Designing a minibinder against a Microviridae nonstructural protein

An arginine projects from a helix of our target, a nonstructural protein from unclassified Microviridae, placing a positive charge beside a hydrophobic patch of phenylalanine, leucine and alanine. The starting design, a helical minibinder of 90 residues, lays its third helix across that patch and meets the arginine with acidic side chains.

Target sequence: MLSKLFGIYDSKVGAWLQPFYSQSVGSAERAIERLVADPEHNFCQYASDFTLFELGSFDDATGLHSMLSTPHSLGLFVNYKRRNLEETAVSRVSG

Starting binder: SDEEERYRRLVRPVRREANRLVRAFDREVADGRFSERRFRRYADRAYDFLDRHARENGYSDEDYVVAVIYIASAFHNARLRALEVVRRRQ

Here is the predicted structure of the unmutated complex.
């Protein structure tokens, strides 16, 4: 089974967070959307400092990674924050 | 909502445990006991807790990814704080 490897880069300090696996880009992106929706978390507060990257893949049948020649940017966390604000505004009900 | 209930049941306990471990690590750093090995040991405990909790509760891929990133973020920040303590007056 192939898993995708992702990283989060913190541009303020010039360092990567611990990388992680997900089954798909879509699943990783949905996770970021949930994380930036938490107004008490640094990912929401400093969303312009963090970038999601795809790094490669891992095959659990062989134990081998296939790494991209360069990290592929999937965008700043702030881009995922804008999606949440639009959804919240649409569903807002005065009551 | 269903997503908020899943968060409370699945992700929040992992975040709480990670924060508890981070506080313990911060105390060791304040007492002058920072090392990369100690940092890794505390981080590994958080990841071990997540793996057990995820197995027991049937996490989706997305729930697991949210939780693992909370751990990664908590320990990223803890390491930065530890390195600043070490850099100060030595």
């Amino acid at each position: 089974m192939l898993s995708k490897l992702f990283g989060i880069y913190d541009s303020k300090v010039g360092a990567w967070l611990q990388p992680f696996y997900s089954q798909s880009v879509g699943s990783a992106e949905r996770a970021i959307e949930r994380l930036v929706a938490d107004p008490e978390h640094n990912f929401c507060q400093y969303a312009s400092d963090f970038t999601l990257f795809e790094l490669g893949s891992f095959d659990d049948a062989t134990g081998l990674h296939s790494m991209l020649s360069t990290p592929h940017s999937l965008g700043l966390f702030v881009n995922y924050k804008r999606r949440n604000l639009e959804e919240t505004a649409v569903s807002r009900v005065s009551g | 909502s269903d997503e908020e209930e899943r968060y409370r049941r699945l992700v929040r306990p992992v975040r709480r445990e990670a924060n508890r471990l981070v506080r313990a690590f911060d105390r060791e750093v304040a007492d002058g006991r920072f090392s990369e090995r100690r940092f890794r040991r505390y981080a590994d405990r958080a990841y071990d807790f997540l793996d057990r909790h995820a197995r027991e509760n049937g996490y989706s891929d997305e729930d697991y990814v949210v939780a693992v990133i909370y751990i990664a973020s908590a320990f990223h920040n803890a390491r930065l704080r530890a390195l600043e303590v070490v850099r100060r007056r030595q």

The structures and effects on binding described here come from computation, so treat them as plausible guesses and not as measurements. Each step mutates the parent, meaning the best binder so far, and mutations carry forward only when they improve on it.

1. H76Y changes a histidine on the binder's third helix that hydrogen-bonds to target Asp10 and rests against Leu17. The predicted affinity shows no real departure from the parent. Tyrosine keeps both interactions, which suggests that either polar ring can do this job.

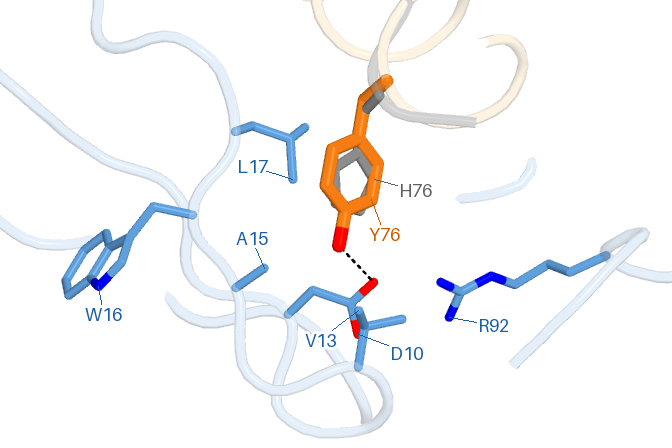
H76Y, with the old side chain in gray, the new one in orange, and target residues including Asp10 and Leu17 in blue. The close-ups each come from a single predicted structure, whose polar contacts are dashed; some don't hold up in repeat predictions, and the text doesn't count them.

2. E62L, V65Y and S73Y come together. Binder Glu62 forms salt bridges with target Arg30 and Arg34, binder Val65 touches target Phe20, Ser22 and Ala31, and binder Ser73 meets target Phe43. Here's my read on the prediction: probably no real difference. The leucine lies along the arginines without pairing charges, while binder Tyr65 leaves target Phe20 and binder Tyr73 hydrogen-bonds to target Asn42. Gains and losses may cancel.

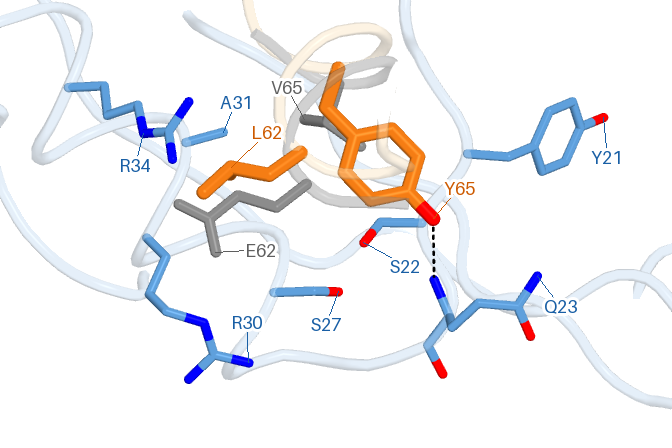
E62L and V65Y, with target Ser22, Ser27, Arg30 and Arg34.

3. D63A removes a binder aspartate that forms a salt bridge with target Arg34. The way I see it, this is a predicted loss for binding. Alanine makes no lasting contact with the target, and the missing charge pair is the likely cost.

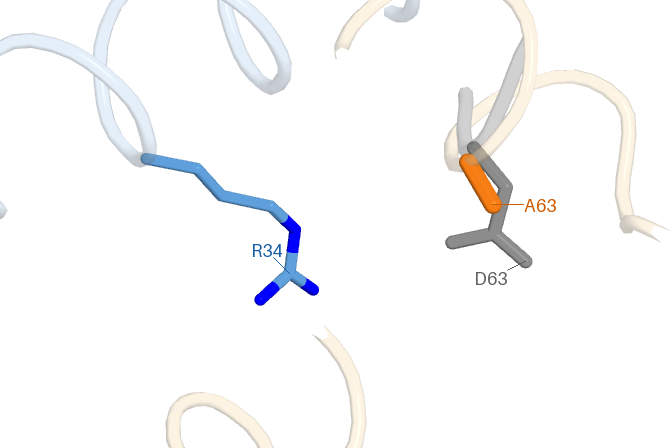
D63A, with target Arg34.

4. V65W, V68W and A72Y put aromatic rings on the binder's third helix. Both valines touch target Phe20, and the alanine grazes target Leu17 and Gln18. The predicted affinity falls far below the parent's. No reliable bound arrangement emerges, so there are no new contacts to interpret. Crowding is plausible, but no single ring can be blamed.

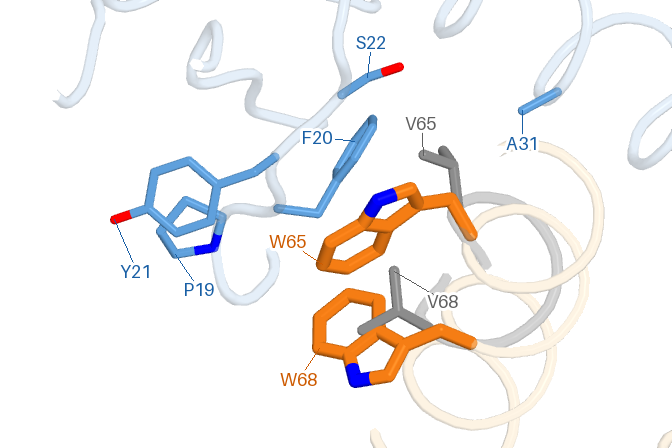
V65W and V68W, with target Phe20, Ser22 and Ala31.

5. V68E puts an acid in place of the binder valine resting on target Phe20. My read is that predicted affinity probably stays about level. Glutamate only brushes target Pro19 and Phe20, so the valine's contact seems to contribute little.

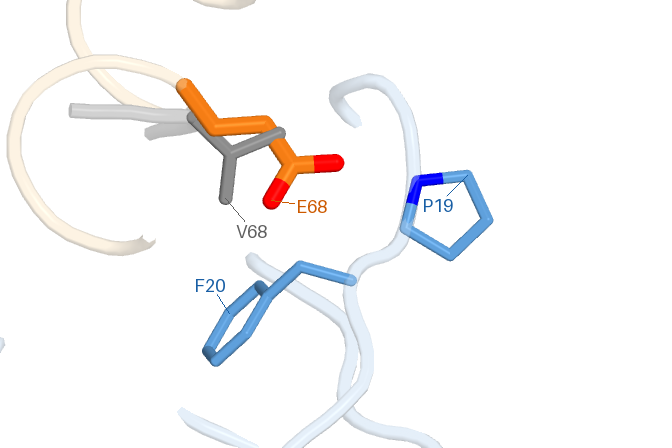
V68E, with target Pro19 and Phe20.

6. E28D shortens an acid on the binder's first helix that has no stable contact with the target. As I see it, this is a non-event for modelled binding. Aspartate makes no contact either, and keeping the same charge outside the interface presumably disturbs little.

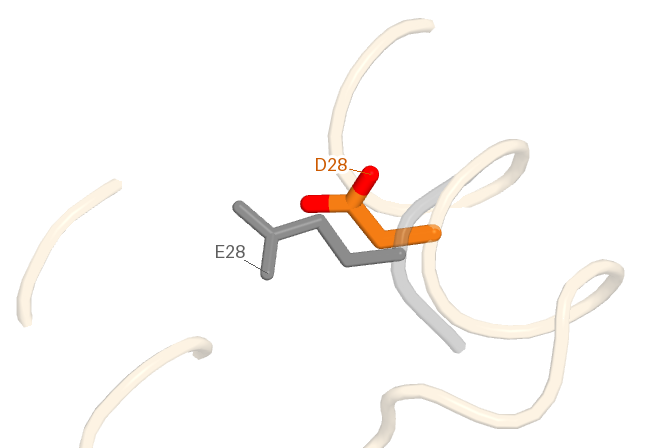
E28D, with no target residue near enough to draw.

7. R15H replaces an arginine on the binder's first helix that forms a salt bridge with target Asp38. The predicted affinity improves, and this design becomes the parent. Histidine has no steady partner on the target. Elsewhere, binder Glu3 loses its salt bridge to target Arg34, binder Arg6 sits near that like charge, and binder Asp61 loses hydrogen bonds to target Ser22 and the Gln23 backbone. These contacts do not explain the gain.

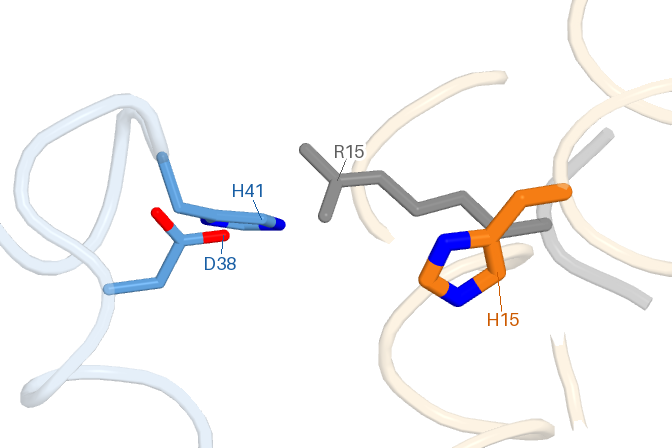
R15H, with target Asp38 and His41.

8. E3L, N19D and N77S change residues with little part in the current interface. Binder Glu3 and Asn19 have no lasting target contact, and binder Asn77 just reaches target Asn42. Here's my read on the trio: probably a large loss in predicted affinity. The serine gains a hydrogen bond to target Asn42, while the other new residues stay unengaged. Nothing in those contacts accounts for the drop.

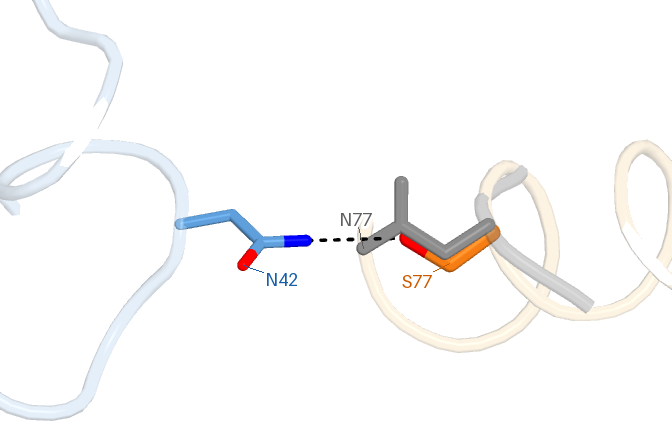
N77S, with target Asn42.

9. R6Q, D61S and D63T each remove a charge. Binder Arg6 lies near target Arg34, binder Asp61 hydrogen-bonds to target Gln23, and binder Asp63 pairs with target Arg34. To my eye, the set is a loss for predicted binding. None of the replacements holds a target contact, and binder Glu62 also loses its salt bridge to target Arg34. The lost polar interactions probably outweigh any relief from repulsion.

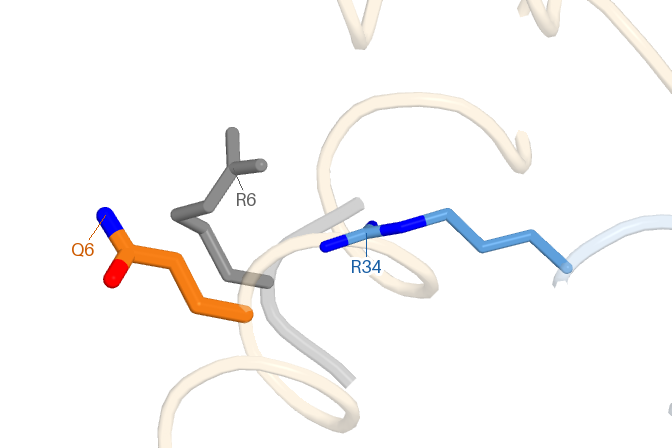
R6Q, with target Arg34.

10. E3L now appears alone, replacing a glutamate near the binder's N-terminus that has no steady target contact in this parent. Computed affinity declines sharply. Leucine makes no contact either, so the interface offers no explanation, although an acid here might stabilize the start of the helix or attract the target's arginines from a distance. This mutation could by itself account for step 8.

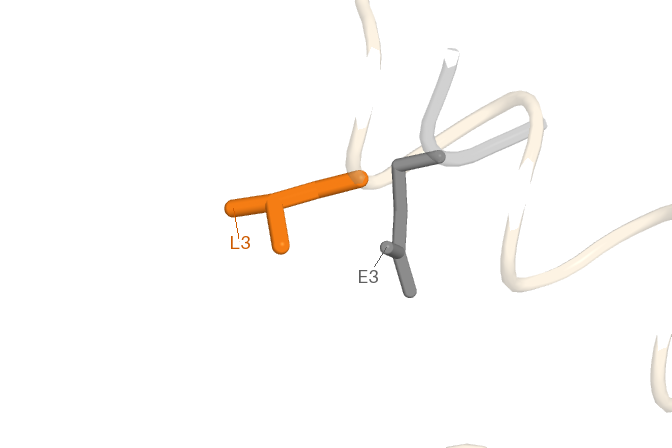
E3L, with no target residue close enough to show.

11. Y7E swaps a tyrosine on the binder's first helix, which leans on target Arg34, for an acid. My read is a probable loss in predicted affinity. Glutamate hardly reaches the arginine and forms no salt bridge. An aromatic ring in contact with arginine seems worth more here than an opposite charge that is merely nearby.

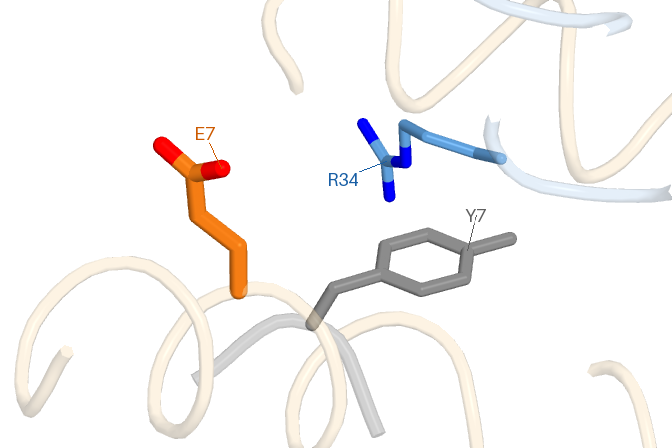
Y7E, with target Arg34.

12. V68I adds a carbon to a binder valine that, in this parent, only skims target Phe20. The way I see it, binding is expected to weaken. Isoleucine does settle against the ring, so the contacts leave the loss unexplained. Closer packing at this position does not appear to pay.

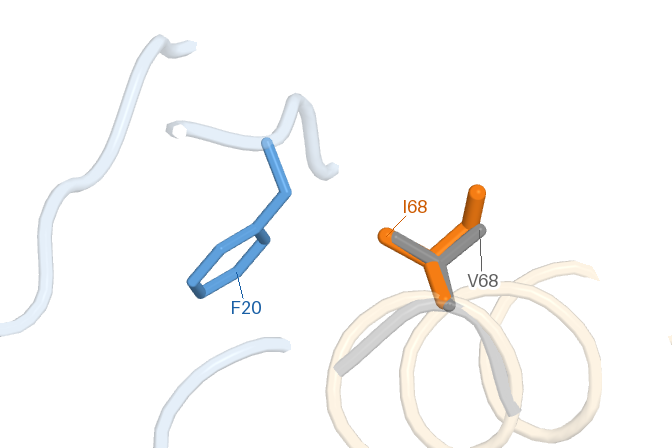
V68I, with target Phe20.

13. E62Y, V66L and A72K alter the third helix. Binder Glu62 pairs with target Arg30 and Arg34, binder Val66 sits against target Ala31, Arg34 and Leu35, and binder Ala72 grazes target Leu17 and Gln18. The predicted affinity drops far below the parent's. Leucine keeps the valine's partners, and lysine hydrogen-bonds to the backbone of target Pro19. However, the salt bridges from binder positions 62 and 63 disappear. A new one from binder Glu4 to target Arg34 may be a poor substitute, though the mutations' effects cannot be separated.

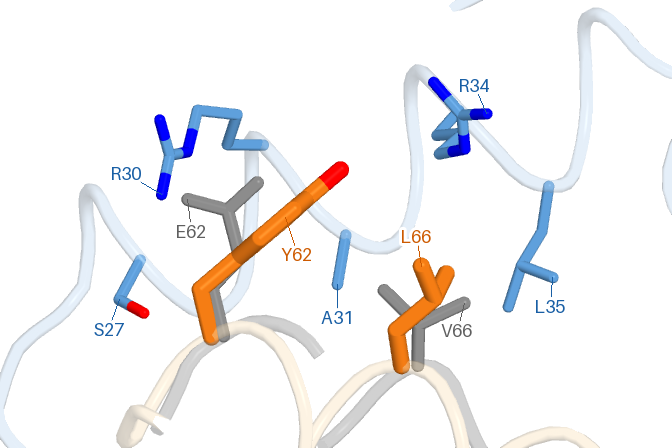
E62Y and V66L, with target Arg30, Ala31, Arg34 and Leu35.

14. S73D introduces a charge where the binder's serine touches target Phe43. Here's my read on S73D: probably a loss in computed affinity. Aspartate keeps that contact, reaches target His41 and hydrogen-bonds to target Asn42. The cost of stripping water from a carboxylate beside a phenylalanine may exceed what those additions return.

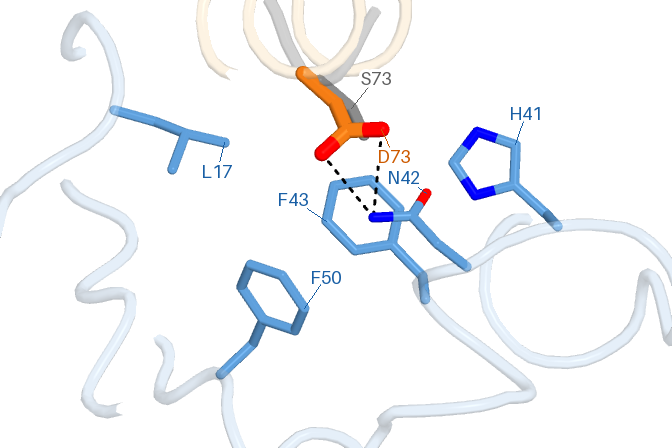
S73D, with target His41, Asn42 and Phe43.

15. V65M lengthens the binder side chain nestled against target Phe20, Ser22 and Ala31. I see this as a loss for predicted binding. Methionine keeps those neighbors and adds target Ser27 and Ala28, so lost contact is not the explanation. Holding its flexible chain still may cost more than holding a compact valine.

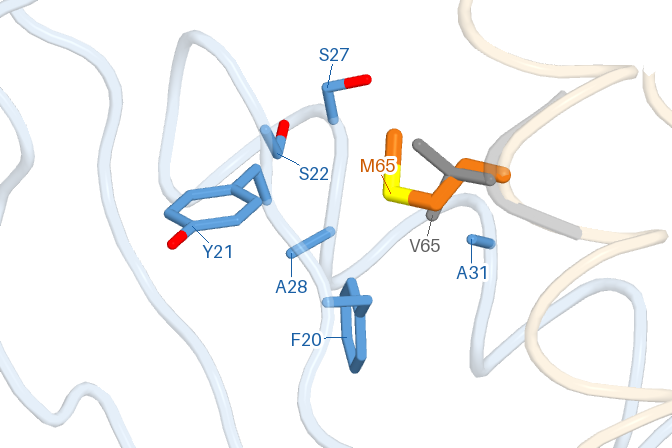
V65M, with target Phe20, Ser22, Ser27, Ala28 and Ala31.

16. D48A, D61E and N77S span the binder's second and third helices. Binder Asp48 has no stable target contact, binder Asp61 hydrogen-bonds to target Gln23, and binder Asn77 brushes target Asn42. The predicted affinity improves, and all three mutations join R15H in the new parent. The glutamate hydrogen-bonds to target Ser22, Ser27 and the Gln23 backbone, the serine bonds to target Asn42, and the alanine stays out of contact. Better-matched side chain lengths may be the reason, but no mutation can take the credit alone.

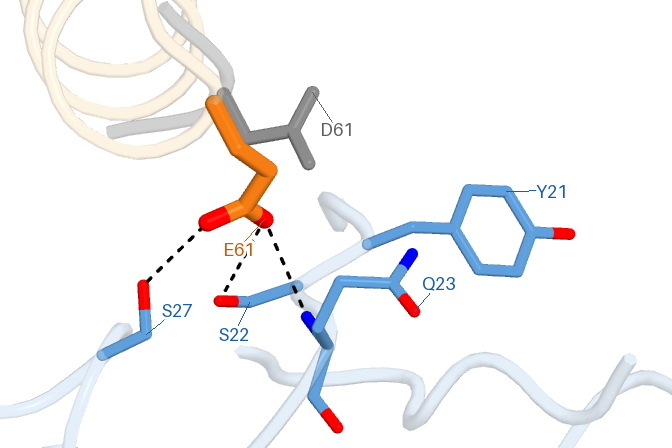
D61E, with target Ser22, Gln23 and Ser27.

17. V68L, S73W and H76D follow. Binder Val68 skims target Phe20, binder Ser73 touches target Phe43, and binder His76 hydrogen-bonds to target Asp10. My read is that predicted affinity probably falls a long way. Leucine remains marginal, and tryptophan spreads over target Asn42, Phe43 and Phe50, while the hydrogen bonds from binder positions 76 and 77 vanish. Placing an acid near target Asp10 is a reasonable suspect, though it is not tested alone.

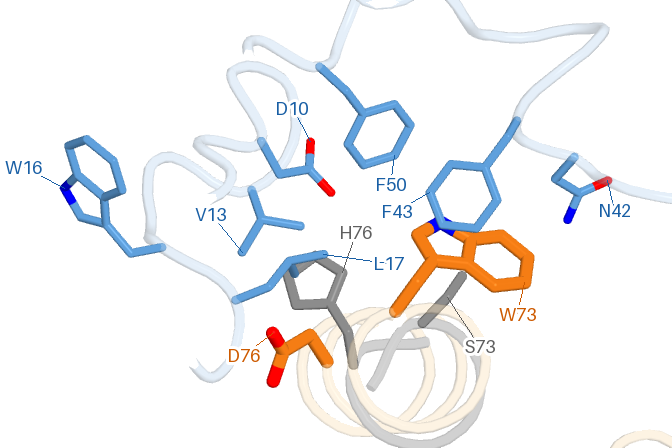
S73W and H76D, with target Asp10, Leu17, Asn42, Phe43 and Phe50.

18. Y47W, V68M and I69F all add bulk. Binder Tyr47 and Val68 lightly touch target Gln18 and Phe20, respectively, while binder Ile69 fits among target Phe20, Leu35 and Phe43. As I see it, this is a large loss for modelled binding. Each new residue makes fuller contact, with the phenylalanine reaching target Ile8. Yet binder Glu61 loses its hydrogen bond to target Ser27, and binder Val65 leaves target Ser22, hinting that the combined bulk shifts the helix.

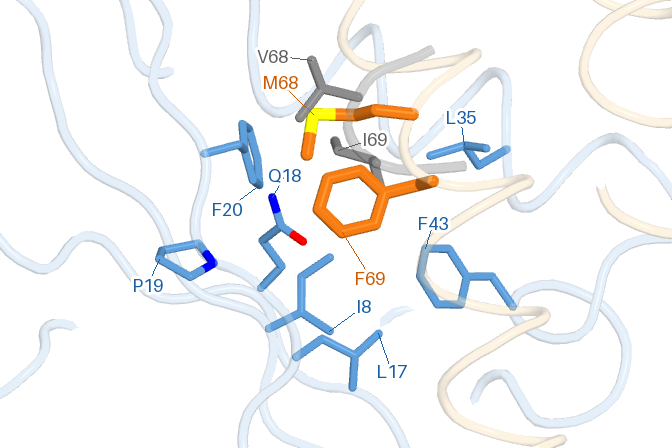
I69F and V68M, with target Ile8, Gln18, Phe20, Leu35 and Phe43.

19. V66Y enlarges the binder valine that sits against target Ala31, Arg34 and Leu35. The predicted affinity declines steeply from the parent. Tyrosine loses contact with target Ala31, and binder Glu61 again loses its bond to target Ser27. The ring is probably too big for a spot where the helices approach closely.

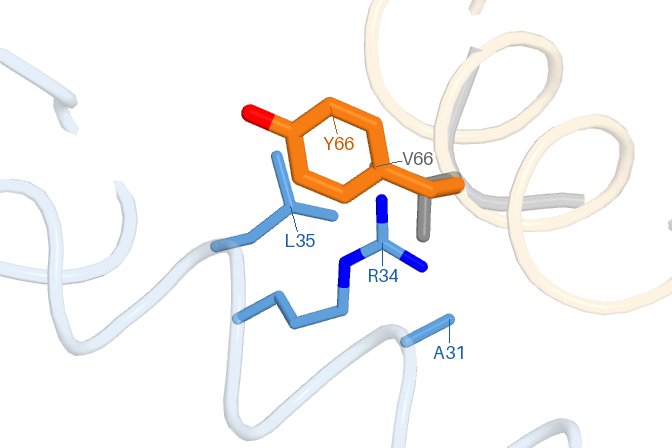
V66Y, with target Ala31, Arg34 and Leu35.

The best design comes from step 16. It carries R15H, D48A, D61E and N77S, and is predicted to bind far better than the starting binder, with a confidently modelled interface.

Final binder: SDEEERYRRLVRPVHREANRLVRAFDREVADGRFSERRFRRYADRAYAFLDRHARENGYSEEDYVVAVIYIASAFHSARLRALEVVRRRQ

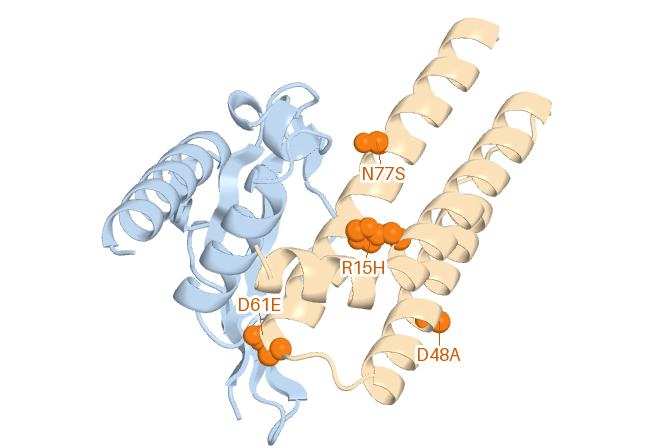
The final complex, with the target in pale blue, the binder in pale orange, and side chains that differ from the start as orange spheres.

So what does this target want? The predictions favor a helix with compact, branched hydrophobic residues at its center: binder Val65, Val66 and Ile69, covering target Phe20, Ala31, Leu35 and Phe43. Beside them, they favor acids at binder positions 62 and 63 to meet the target's Arg30 and Arg34.

Around that core, the favored design uses binder Glu61 to reach target Ser22, Gln23 and Ser27, and binder Ser77 to reach target Asn42, although these improve the prediction only as part of a group. Binder position 76 suits a ring that can hydrogen-bond to target Asp10, position 73 does better with serine than with an acid, and binder Leu80 covers target Val13. On the binder's first helix, the predictions favor Glu3, Tyr7 and His15, even though contacts offer a reason only for the tyrosine.

The changes to avoid are removing the acids that pair with target Arg34 and adding bulk around binder positions 65 to 69. Larger side chains there often touch more of the target, but no design containing one improves predicted binding.